# Tuning a nanobody against a NUDIX hydrolase

The target is a NUDIX hydrolase from an Acidimicrobiales bacterium: MDRAAGGVVCHDGAVLVVHRPRYDDWSLPKGHLNRGESWEEAALREVREETGVRCAITSAPYPVSYLIASGVPKLVLFYAMAPTKVPKRLAGDPSEVDEVAWWDIADAVRALSYETEREACAALTISHLRRRSSAAS

The starting nanobody, numbered sequentially along its chain, is: EVQLVESGGGLVQAGGSLRLSCAASGSTFRLPNSRWYRQAPGKQRELVASIRNDGSTEYVDSVKGRFTISRDNAENTLYLQMNSLKPEDTAVYYCWDVGSYGFGEEYWGQGTQVTVSS

This is the structural model for those sequences.
Amino acid sequence: MDRAAGGVVCHDGAVLVVHRPRYDDWSLPKGHLNRGESWEEAALREVREETGVRCAITSAPYPVSYLIASGVPKLVLFYAMAPTKVPKRLAGDPSEVDEVAWWDIADAVRALSYETEREACAALTISHLRRRSSAAS
Amino acid sequence: EVQLVESGGGLVQAGGSLRLSCAASGSTFRLPNSRWYRQAPGKQRELVASIRNDGSTEYVDSVKGRFTISRDNAENTLYLQMNSLKPEDTAVYYCWDVGSYGFGEEYWGQGTQVTVSS
Repeated sequence: MDRAAGGVVCHDGAVLVVHRPRYDDWSLPKGHLNRGESWEEAALREVREETGVRCAITSAPYPVSYLIASGVPKLVLFYAMAPTKVPKRLAGDPSEVDEVAWWDIADAVRALSYETEREACAALTISHLRRRSSAAS
Repeated sequence: EVQLVESGGGLVQAGGSLRLSCAASGSTFRLPNSRWYRQAPGKQRELVASIRNDGSTEYVDSVKGRFTISRDNAENTLYLQMNSLKPEDTAVYYCWDVGSYGFGEEYWGQGTQVTVSS
């Protein structure tokens, strides 16, 4: 079983996204679990490593599953997250990520490079959109 | 499971043209970046051309103006139109794609031979 975890980090109506020069893509921060690591630990660690942002998980996981080329099942869990502190500068691991940015939720849902990540973003930010339109309802 | 299958290679005289195709099966060819690579005898595999989902393209200098990469999303097929072929273009040509799920899962075709005779 191939296992990975990541985050949809929301702050002030925006989502944290990363650019990866190897693939020339924009994606959610994510990566594989280390040996002995929980899903939540991996998600928080990968977000911190790729973006420099420390977070708390605010949702149940959003699962993405598929078979990789070898026929091995892969499960990815995305969690909604909120920053516990927003750093003045966003900085990721320069070996994999060359830009970290906040995109408005609508832009992330339309423009993230991968459909499953656009869907995860939409699903995990729906309460933020309802809260904005309802305004303390 | 994604499989990439190249076709359209063959033997052609210098100055001739070939059109390579790469069909994806088991998934869709909708990725942020699709590429053609080639490997000449005794050399390392090199990037030839790439196309992004916004349609922008890049080429290695040695093929600029002669080769055109394109993609047909409806047929889930990547193409390389090769014009004004030279003996130096002789190689096995591979299509490449990154998986649909954002984990850098790279998929390679088995390759198609292009041989350009003088």

All structures and outcomes here are computed rather than measured, with each sequence change judged by how a structure prediction model scores the interface.

## The CDR1 and CDR3 loops

The first variant makes Asn33→Ser, Tyr101→Phe and Phe103→Leu in the binder, and it is predicted to bind more weakly than the start. Originally, Asn33 grazes target Tyr23 and Asp24, Tyr101 rests against target Tyr66 and Thr116, and Phe103 lies among target Ala4, Lys30, Lys74 and Val76. The variant cannot be placed reliably on the target, so its contacts are unknown. The start remains the incumbent, the design on which the next variant is built.

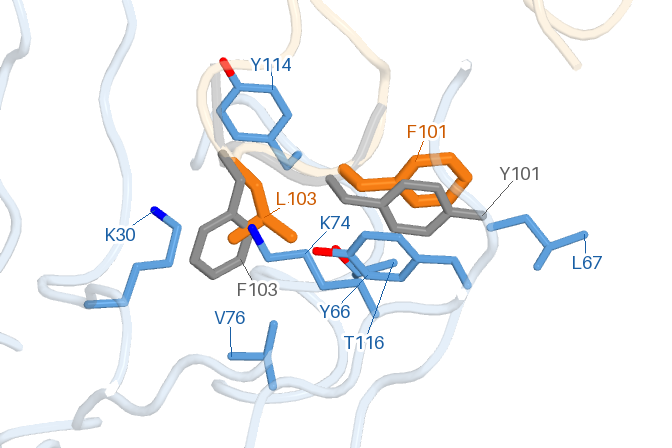
Phe103→Leu and Tyr101→Phe are shown with old side chains in gray, new ones in orange and target residues, including Lys30, Tyr66 and Val76, in blue. In every panel, a dashed line is a polar contact in that particular model; the discussion ignores those that don't recur across predictions.

Combining Pro32→Arg, Ser100→Glu and Tyr101→Ser gives a design that is inferior by the score. In the incumbent, Pro32 meets target Asp25, Ser113 and Tyr114, while Ser100 brushes target Tyr114 and Thr116. Adding long, charged side chains here while removing the ring at 101 could disturb the fit, but the new binding geometry is too uncertain to tell.

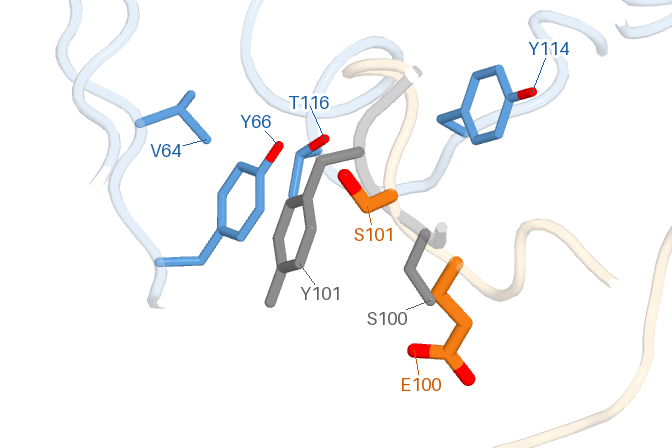
Tyr101→Ser and Ser100→Glu appear with target Val64, Tyr66, Tyr114 and Thr116.

## CDR2 and target Asp24

With Glu58→Lys alone, the nanobody is predicted to bind more tightly. Glu58 has no lasting contact with the target, whereas Lys58 forms a salt bridge with target Asp24, which already pairs with binder Arg52. Replacing a negative charge with a positive one near this carboxylate is the likely benefit. This variant becomes the incumbent.

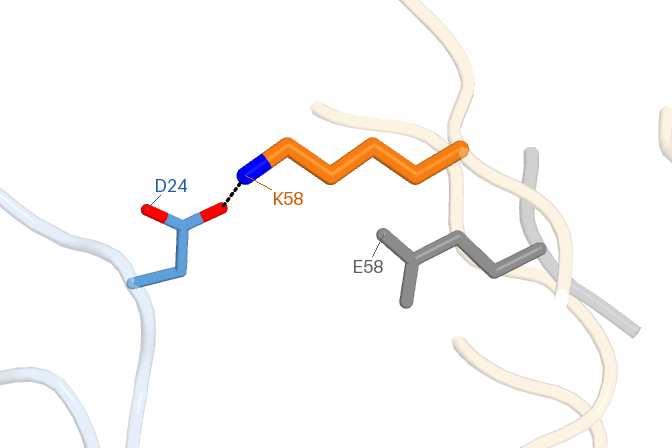
Glu58→Lys is shown with target Asp24.

## Around target Arg20, Arg22 and Tyr23

Arg52→Lys, Gly102→Asp and Phe103→Gln together are far inferior by the score. The incumbent's Arg52 lies against target Asp24 as well as pairing with its charge, and the backbone of binder Gly102 hydrogen-bonds to target Arg20 and Lys30. Aspartate might seem suited to those positive residues, but a side chain could obstruct the backbone's approach. With no dependable model of the variant complex, that remains a guess.

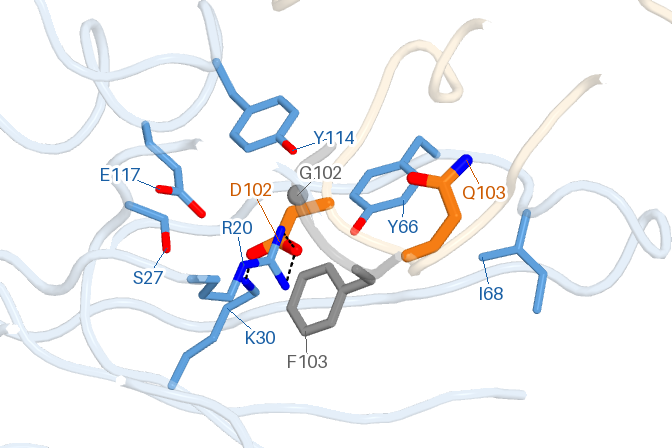
Phe103→Gln and Gly102→Asp appear with target residues including Arg20, Lys30 and Tyr66.

The variant carrying Arg35→Gln, Gly104→Phe and Glu106→Gly is predicted to bind much more weakly. In the incumbent, Arg35 hydrogen-bonds to the backbone of target Arg22, and Glu106 forms a salt bridge with the same residue. Target Tyr23 touches binder Glu106 and, faintly, Gly104. The variant's position is unresolved, but glycine cannot supply the salt bridge, and phenylalanine may crowd the tyrosine.

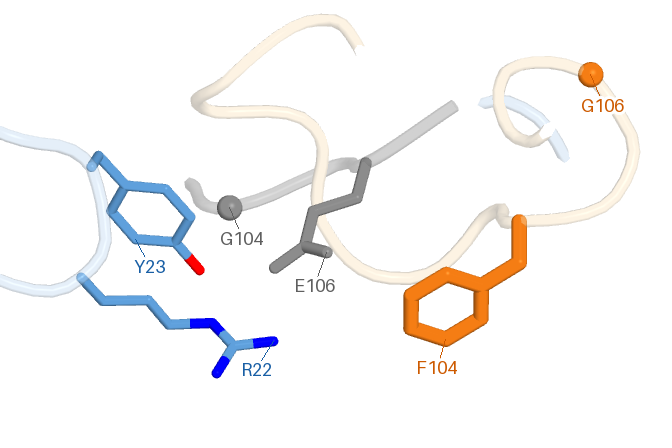
Gly104→Phe and Glu106→Gly are overlaid on the earlier design's pose, with target Arg22 and Tyr23.

Asn33→Tyr, Tyr101→Phe and Gly102→Gln yield a design far inferior by the score. The incumbent's Asn33 now hydrogen-bonds to the backbone of target Tyr23. Larger residues at binder positions 33 and 102 could disrupt close polar contacts in both loops, although no trustworthy arrangement emerges to confirm it.

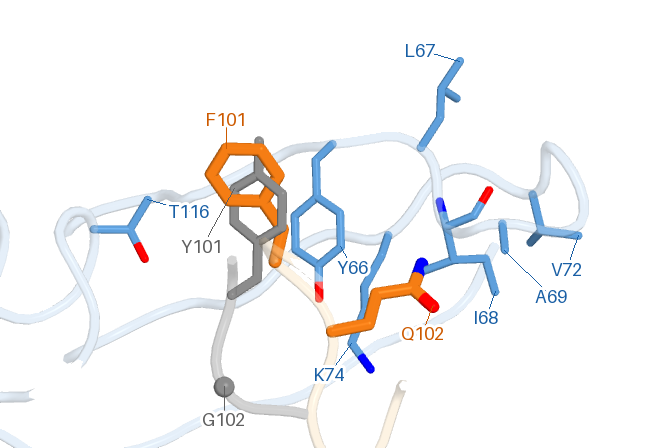
Tyr101→Phe and Gly102→Gln are laid onto the earlier design's pose, with target residues including Tyr66, Ile68 and Lys74.

## Facing target Tyr66, Tyr114 and Thr116

Next come Leu31→Lys, Asn33→Tyr and Tyr101→Leu, and the nanobody is predicted to bind far more weakly. Leu31 has no regular partner to lose. The other substitutions remove the amide that bonds to target Tyr23 and the ring that meets target Tyr66. Either loss could matter, but the model cannot settle where this variant sits.

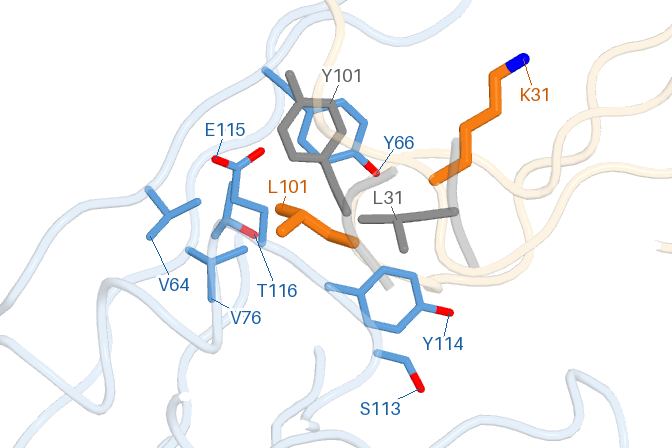
Tyr101→Leu and Leu31→Lys appear with target residues including Tyr66, Tyr114 and Thr116.

A variant with Pro32→Phe, Tyr101→His and Glu106→Asp is greatly inferior by the score. Phe32 adds target Ser113 to proline's contact with target Tyr114. His101 keeps target Tyr66 but loses Thr116, and the shorter Asp106 keeps the salt bridge to target Arg22 but loses Tyr23. Nearby, binder Phe103 trades target Val76 for Gly31 and His32, and the backbone of binder Gly104 gains a hydrogen bond to target Tyr23. These mixed changes point to no single cause.

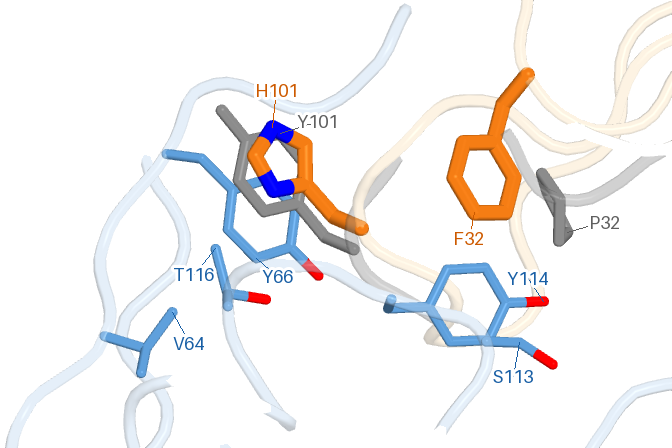
Tyr101→His and Pro32→Phe are drawn with target Val64, Tyr66, Ser113, Tyr114 and Thr116.

On its own, Tyr101→Lys gives a nanobody predicted to bind more weakly. Lysine still reaches target Tyr66 and Thr116, so a lost partner does not explain the result. A flexible, charged chain probably suits this uncharged patch less well than a flat ring does.

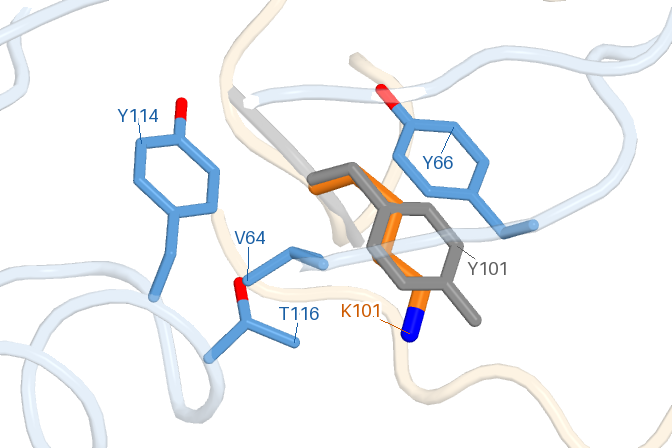
Tyr101→Lys is shown with target Val64, Tyr66, Tyr114 and Thr116.

Gly99→Asn, Tyr101→Phe and Glu105→Val leave the design far inferior by the score. In the incumbent, Gly99 only skims target Tyr114, and Glu105 lightly touches target Tyr66 and Ile68. Such residues may still help shape the loop, particularly glycine with its backbone freedom. The variant has no reliable placement, so its contacts offer no explanation.

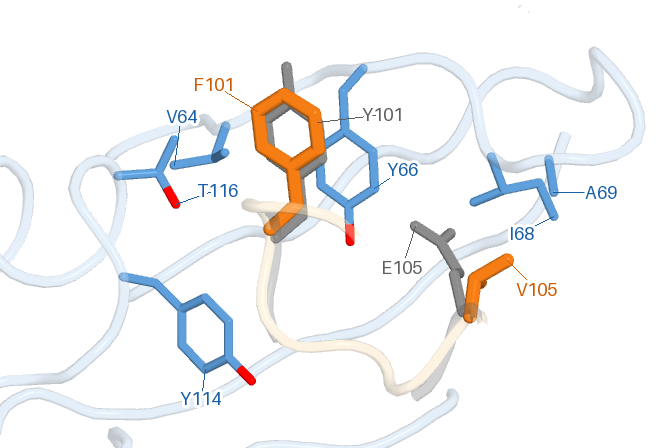
Tyr101→Phe and Glu105→Val appear with target residues including Tyr66, Ile68 and Thr116.

With Phe29→Trp, Ser100→Pro and Phe103→Gln, the nanobody is predicted to bind more tightly. Trp29 just reaches target Glu115, where Phe29 has no stable contact, and Pro100 keeps serine's light touch on target Tyr114 and Thr116. Gln103 loses target Ala4 but retains Lys30, Lys74 and Val76, while binder Glu105 settles against target Tyr66. Proline may steady the loop, though its effect is not isolated. All three substitutions join Lys58 in the new incumbent.

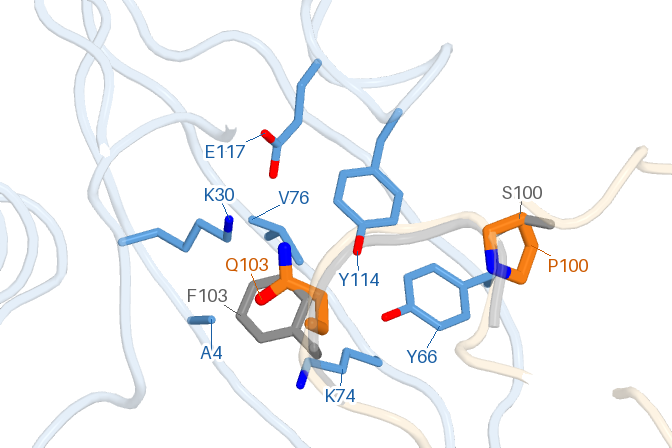
Phe103→Gln and Ser100→Pro are drawn with target residues including Lys30, Lys74, Val76 and Tyr114.

Adding Pro32→Thr, Tyr101→His and Gly104→Ala produces a variant superior by the score. Thr32 preserves the contact with target Tyr114, and His101 holds target Tyr66 while giving up Thr116. Ala104, with its extra methyl group, rests against target Tyr23, which glycine only grazes. Binder Asn33 also gains a hydrogen bond to the backbone of target Asp24. This closer fit may account for the gain, and the three substitutions are carried forward together.

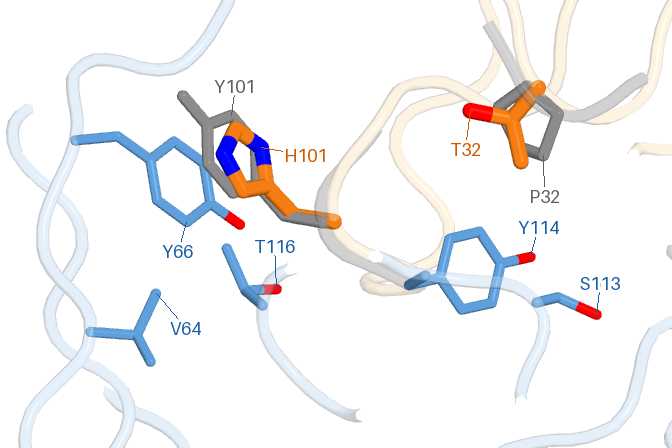
Tyr101→His and Pro32→Thr appear with target Val64, Tyr66, Ser113, Tyr114 and Thr116.

## Beside target Ser113 and Tyr114

The single substitution Thr32→Phe gives a design predicted to bind much more weakly. Both side chains contact target Tyr114, but binder Asn33 loses its hydrogen bonds to the backbone of target Tyr23 and Asp24, and binder Arg52 no longer lies closely against Asp24. Elsewhere, binder Val2 gains contact and a backbone hydrogen bond with target Ala69, and binder Gln103 reaches target Tyr66. The bulky ring plausibly tilts the nanobody away from more valuable interactions.

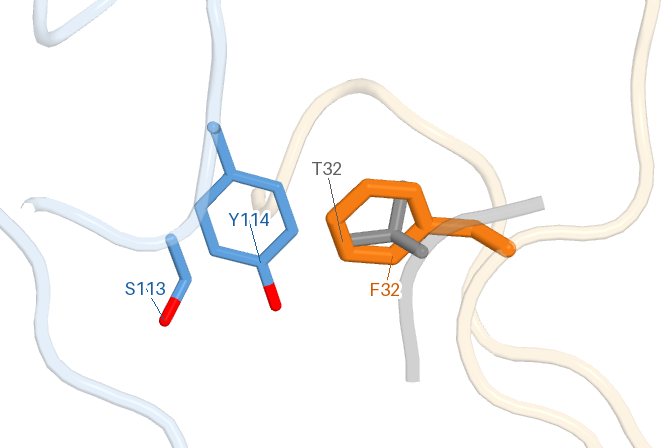
Thr32→Phe is shown with target Ser113 and Tyr114.

Thr32→Val, Asn53→Thr and Gly102→Leu prove far inferior by the score. The incumbent's Asn53 hydrogen-bonds to the backbone of target Ser113, which the shorter threonine may not reach. Valine roughly preserves the size of residue 32, while leucine adds bulk where the binder's backbone meets target Arg20 and Lys30. The predicted complex is too uncertain to separate these effects.

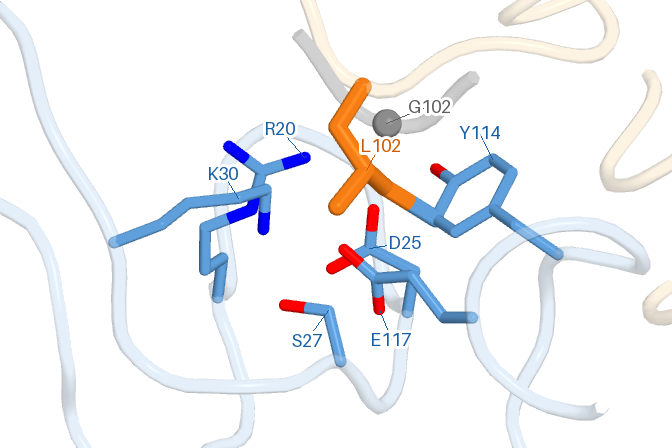
Gly102→Leu appears with target residues including Arg20, Lys30 and Tyr114.

## Along CDR3 and its neighbors

A nanobody bearing Asn53→Pro, His101→Asp and Gln103→Phe is predicted to bind more weakly. Pro53 lies against target Ser113 and Tyr114 but lacks asparagine's hydrogen bond. Asp101 keeps touching target Tyr66 and hydrogen-bonds to it, while binder Glu105 loses both kinds of contact there. Phe103 gains target Ala4, Gly31 and His32 but leaves Val76, and binder Asn33 exchanges its hydrogen bond to target Asp24 for one to Tyr114. The new interactions apparently do not repay those lost.

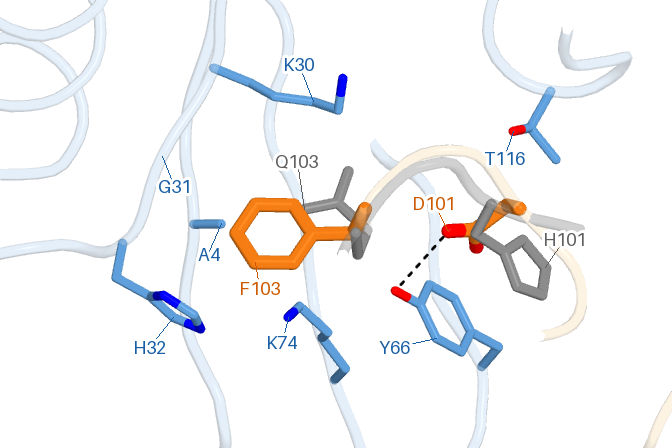
Gln103→Phe and His101→Asp are drawn with target residues including Ala4, Lys30, His32 and Tyr66.

The combination of Arg35→Thr, Lys58→Arg and Ala104→Leu is greatly inferior by the score. Arginine preserves the positive charge facing target Asp24. However, threonine may be too short to reach the backbone of target Arg22, and leucine too large for alanine's place against target Tyr23. No convincing placement is available to test either idea.

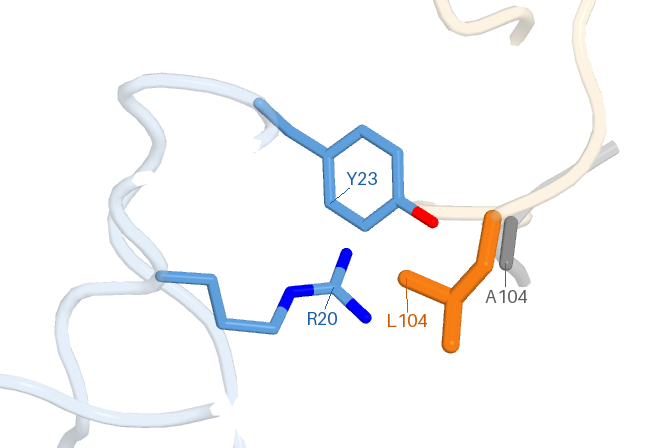
Ala104→Leu is overlaid on the earlier design's pose, with target Arg20 and Tyr23.

Made alone, Gln103→Phe leaves predicted binding about the same. The ring keeps glutamine's contacts with target Lys30, Lys74 and Val76 and adds Ala4, Gly31 and His32. Meanwhile, binder Glu105 loses its hydrogen bond and close contact with target Tyr66. Gains and losses may cancel, so touching more of the target need not help. The incumbent keeps Gln103.

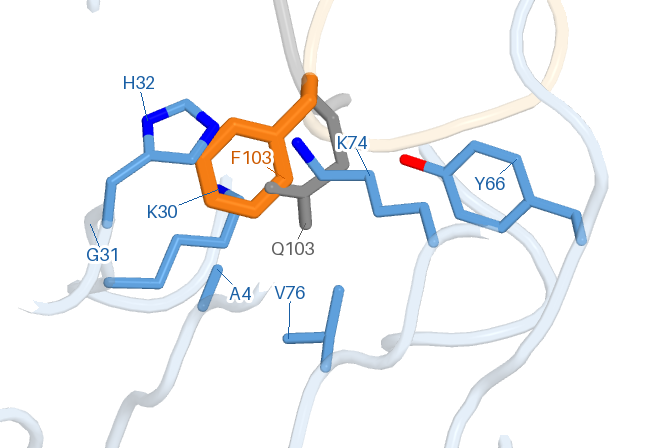
Gln103→Phe appears with target Ala4, Lys30, Gly31, His32, Tyr66, Lys74 and Val76.

With Arg35→Ser, His101→Tyr and Tyr107→Ser, the nanobody is predicted to bind far more weakly. The serines replace side chains that hydrogen-bond to target Arg22 and rest on target Ala69. Because Tyr101 is accommodated in earlier incumbents, the serines are the likelier cause, though the variant's own contacts cannot be established.

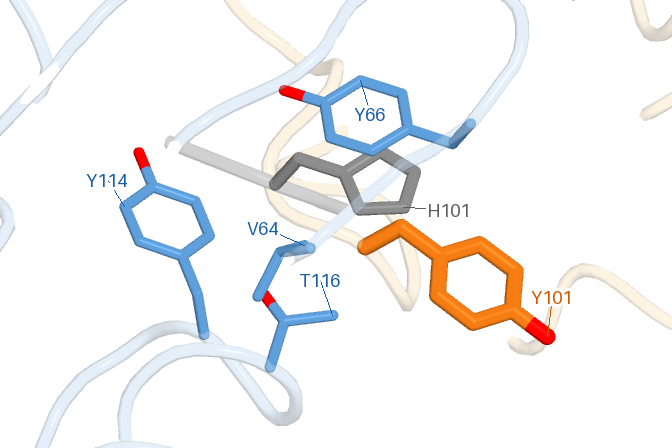
His101→Tyr is shown with target Val64, Tyr66, Tyr114 and Thr116.

## The whole interface

The best design carries Phe29→Trp, Pro32→Thr, Glu58→Lys, Ser100→Pro, Tyr101→His, Phe103→Gln and Gly104→Ala. It is predicted to bind much more tightly than the start, and its interface is modeled with confidence.

Its sequence is: EVQLVESGGGLVQAGGSLRLSCAASGSTWRLTNSRWYRQAPGKQRELVASIRNDGSTKYVDSVKGRFTISRDNAENTLYLQMNSLKPEDTAVYYCWDVGPHGQAEEYWGQGTQVTVSS

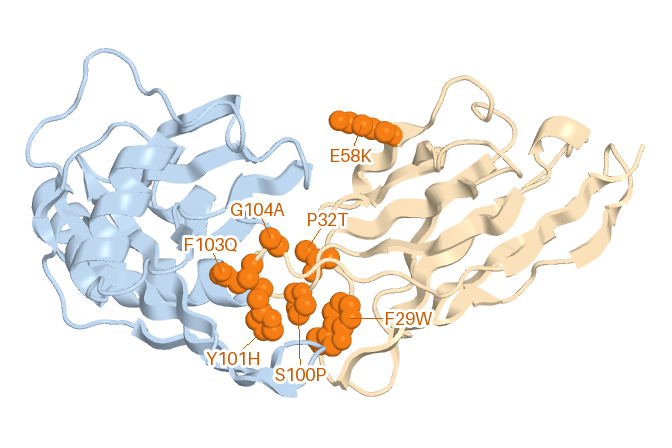
The final complex shows the target in pale blue, the binder in pale orange and the side chains that differ from the start as orange spheres.

The predictions favor positive side chains at binder positions 52 and 58, facing target Asp24, with Lys58 the only gain traced to a single substitution. They also favor keeping binder Asn33, Arg35 and Asn53 for hydrogen bonds to the target's backbone, and binder Glu106 for its salt bridge with target Arg22.

In CDR3, the favored design surrounds target Tyr23 with binder Trp96, Val98 and a small Ala104. Binder Glu105 meets target Tyr66 and Ile68, and binder Tyr107 covers target Ala69. Histidine or tyrosine at binder position 101 suits target Tyr66, while position 103 accepts glutamine or phenylalanine about equally. Glycine appears preferable at 102, where the binder's backbone bonds to target Arg20 and Lys30.

The clearest choices to avoid in the binder are phenylalanine at 32 and lysine at 101, each unfavorable on its own. The predictions also discourage replacing Asn33, Arg35 or Gly102, or putting a large residue at 104, though those cautions rest on variants with several substitutions at once.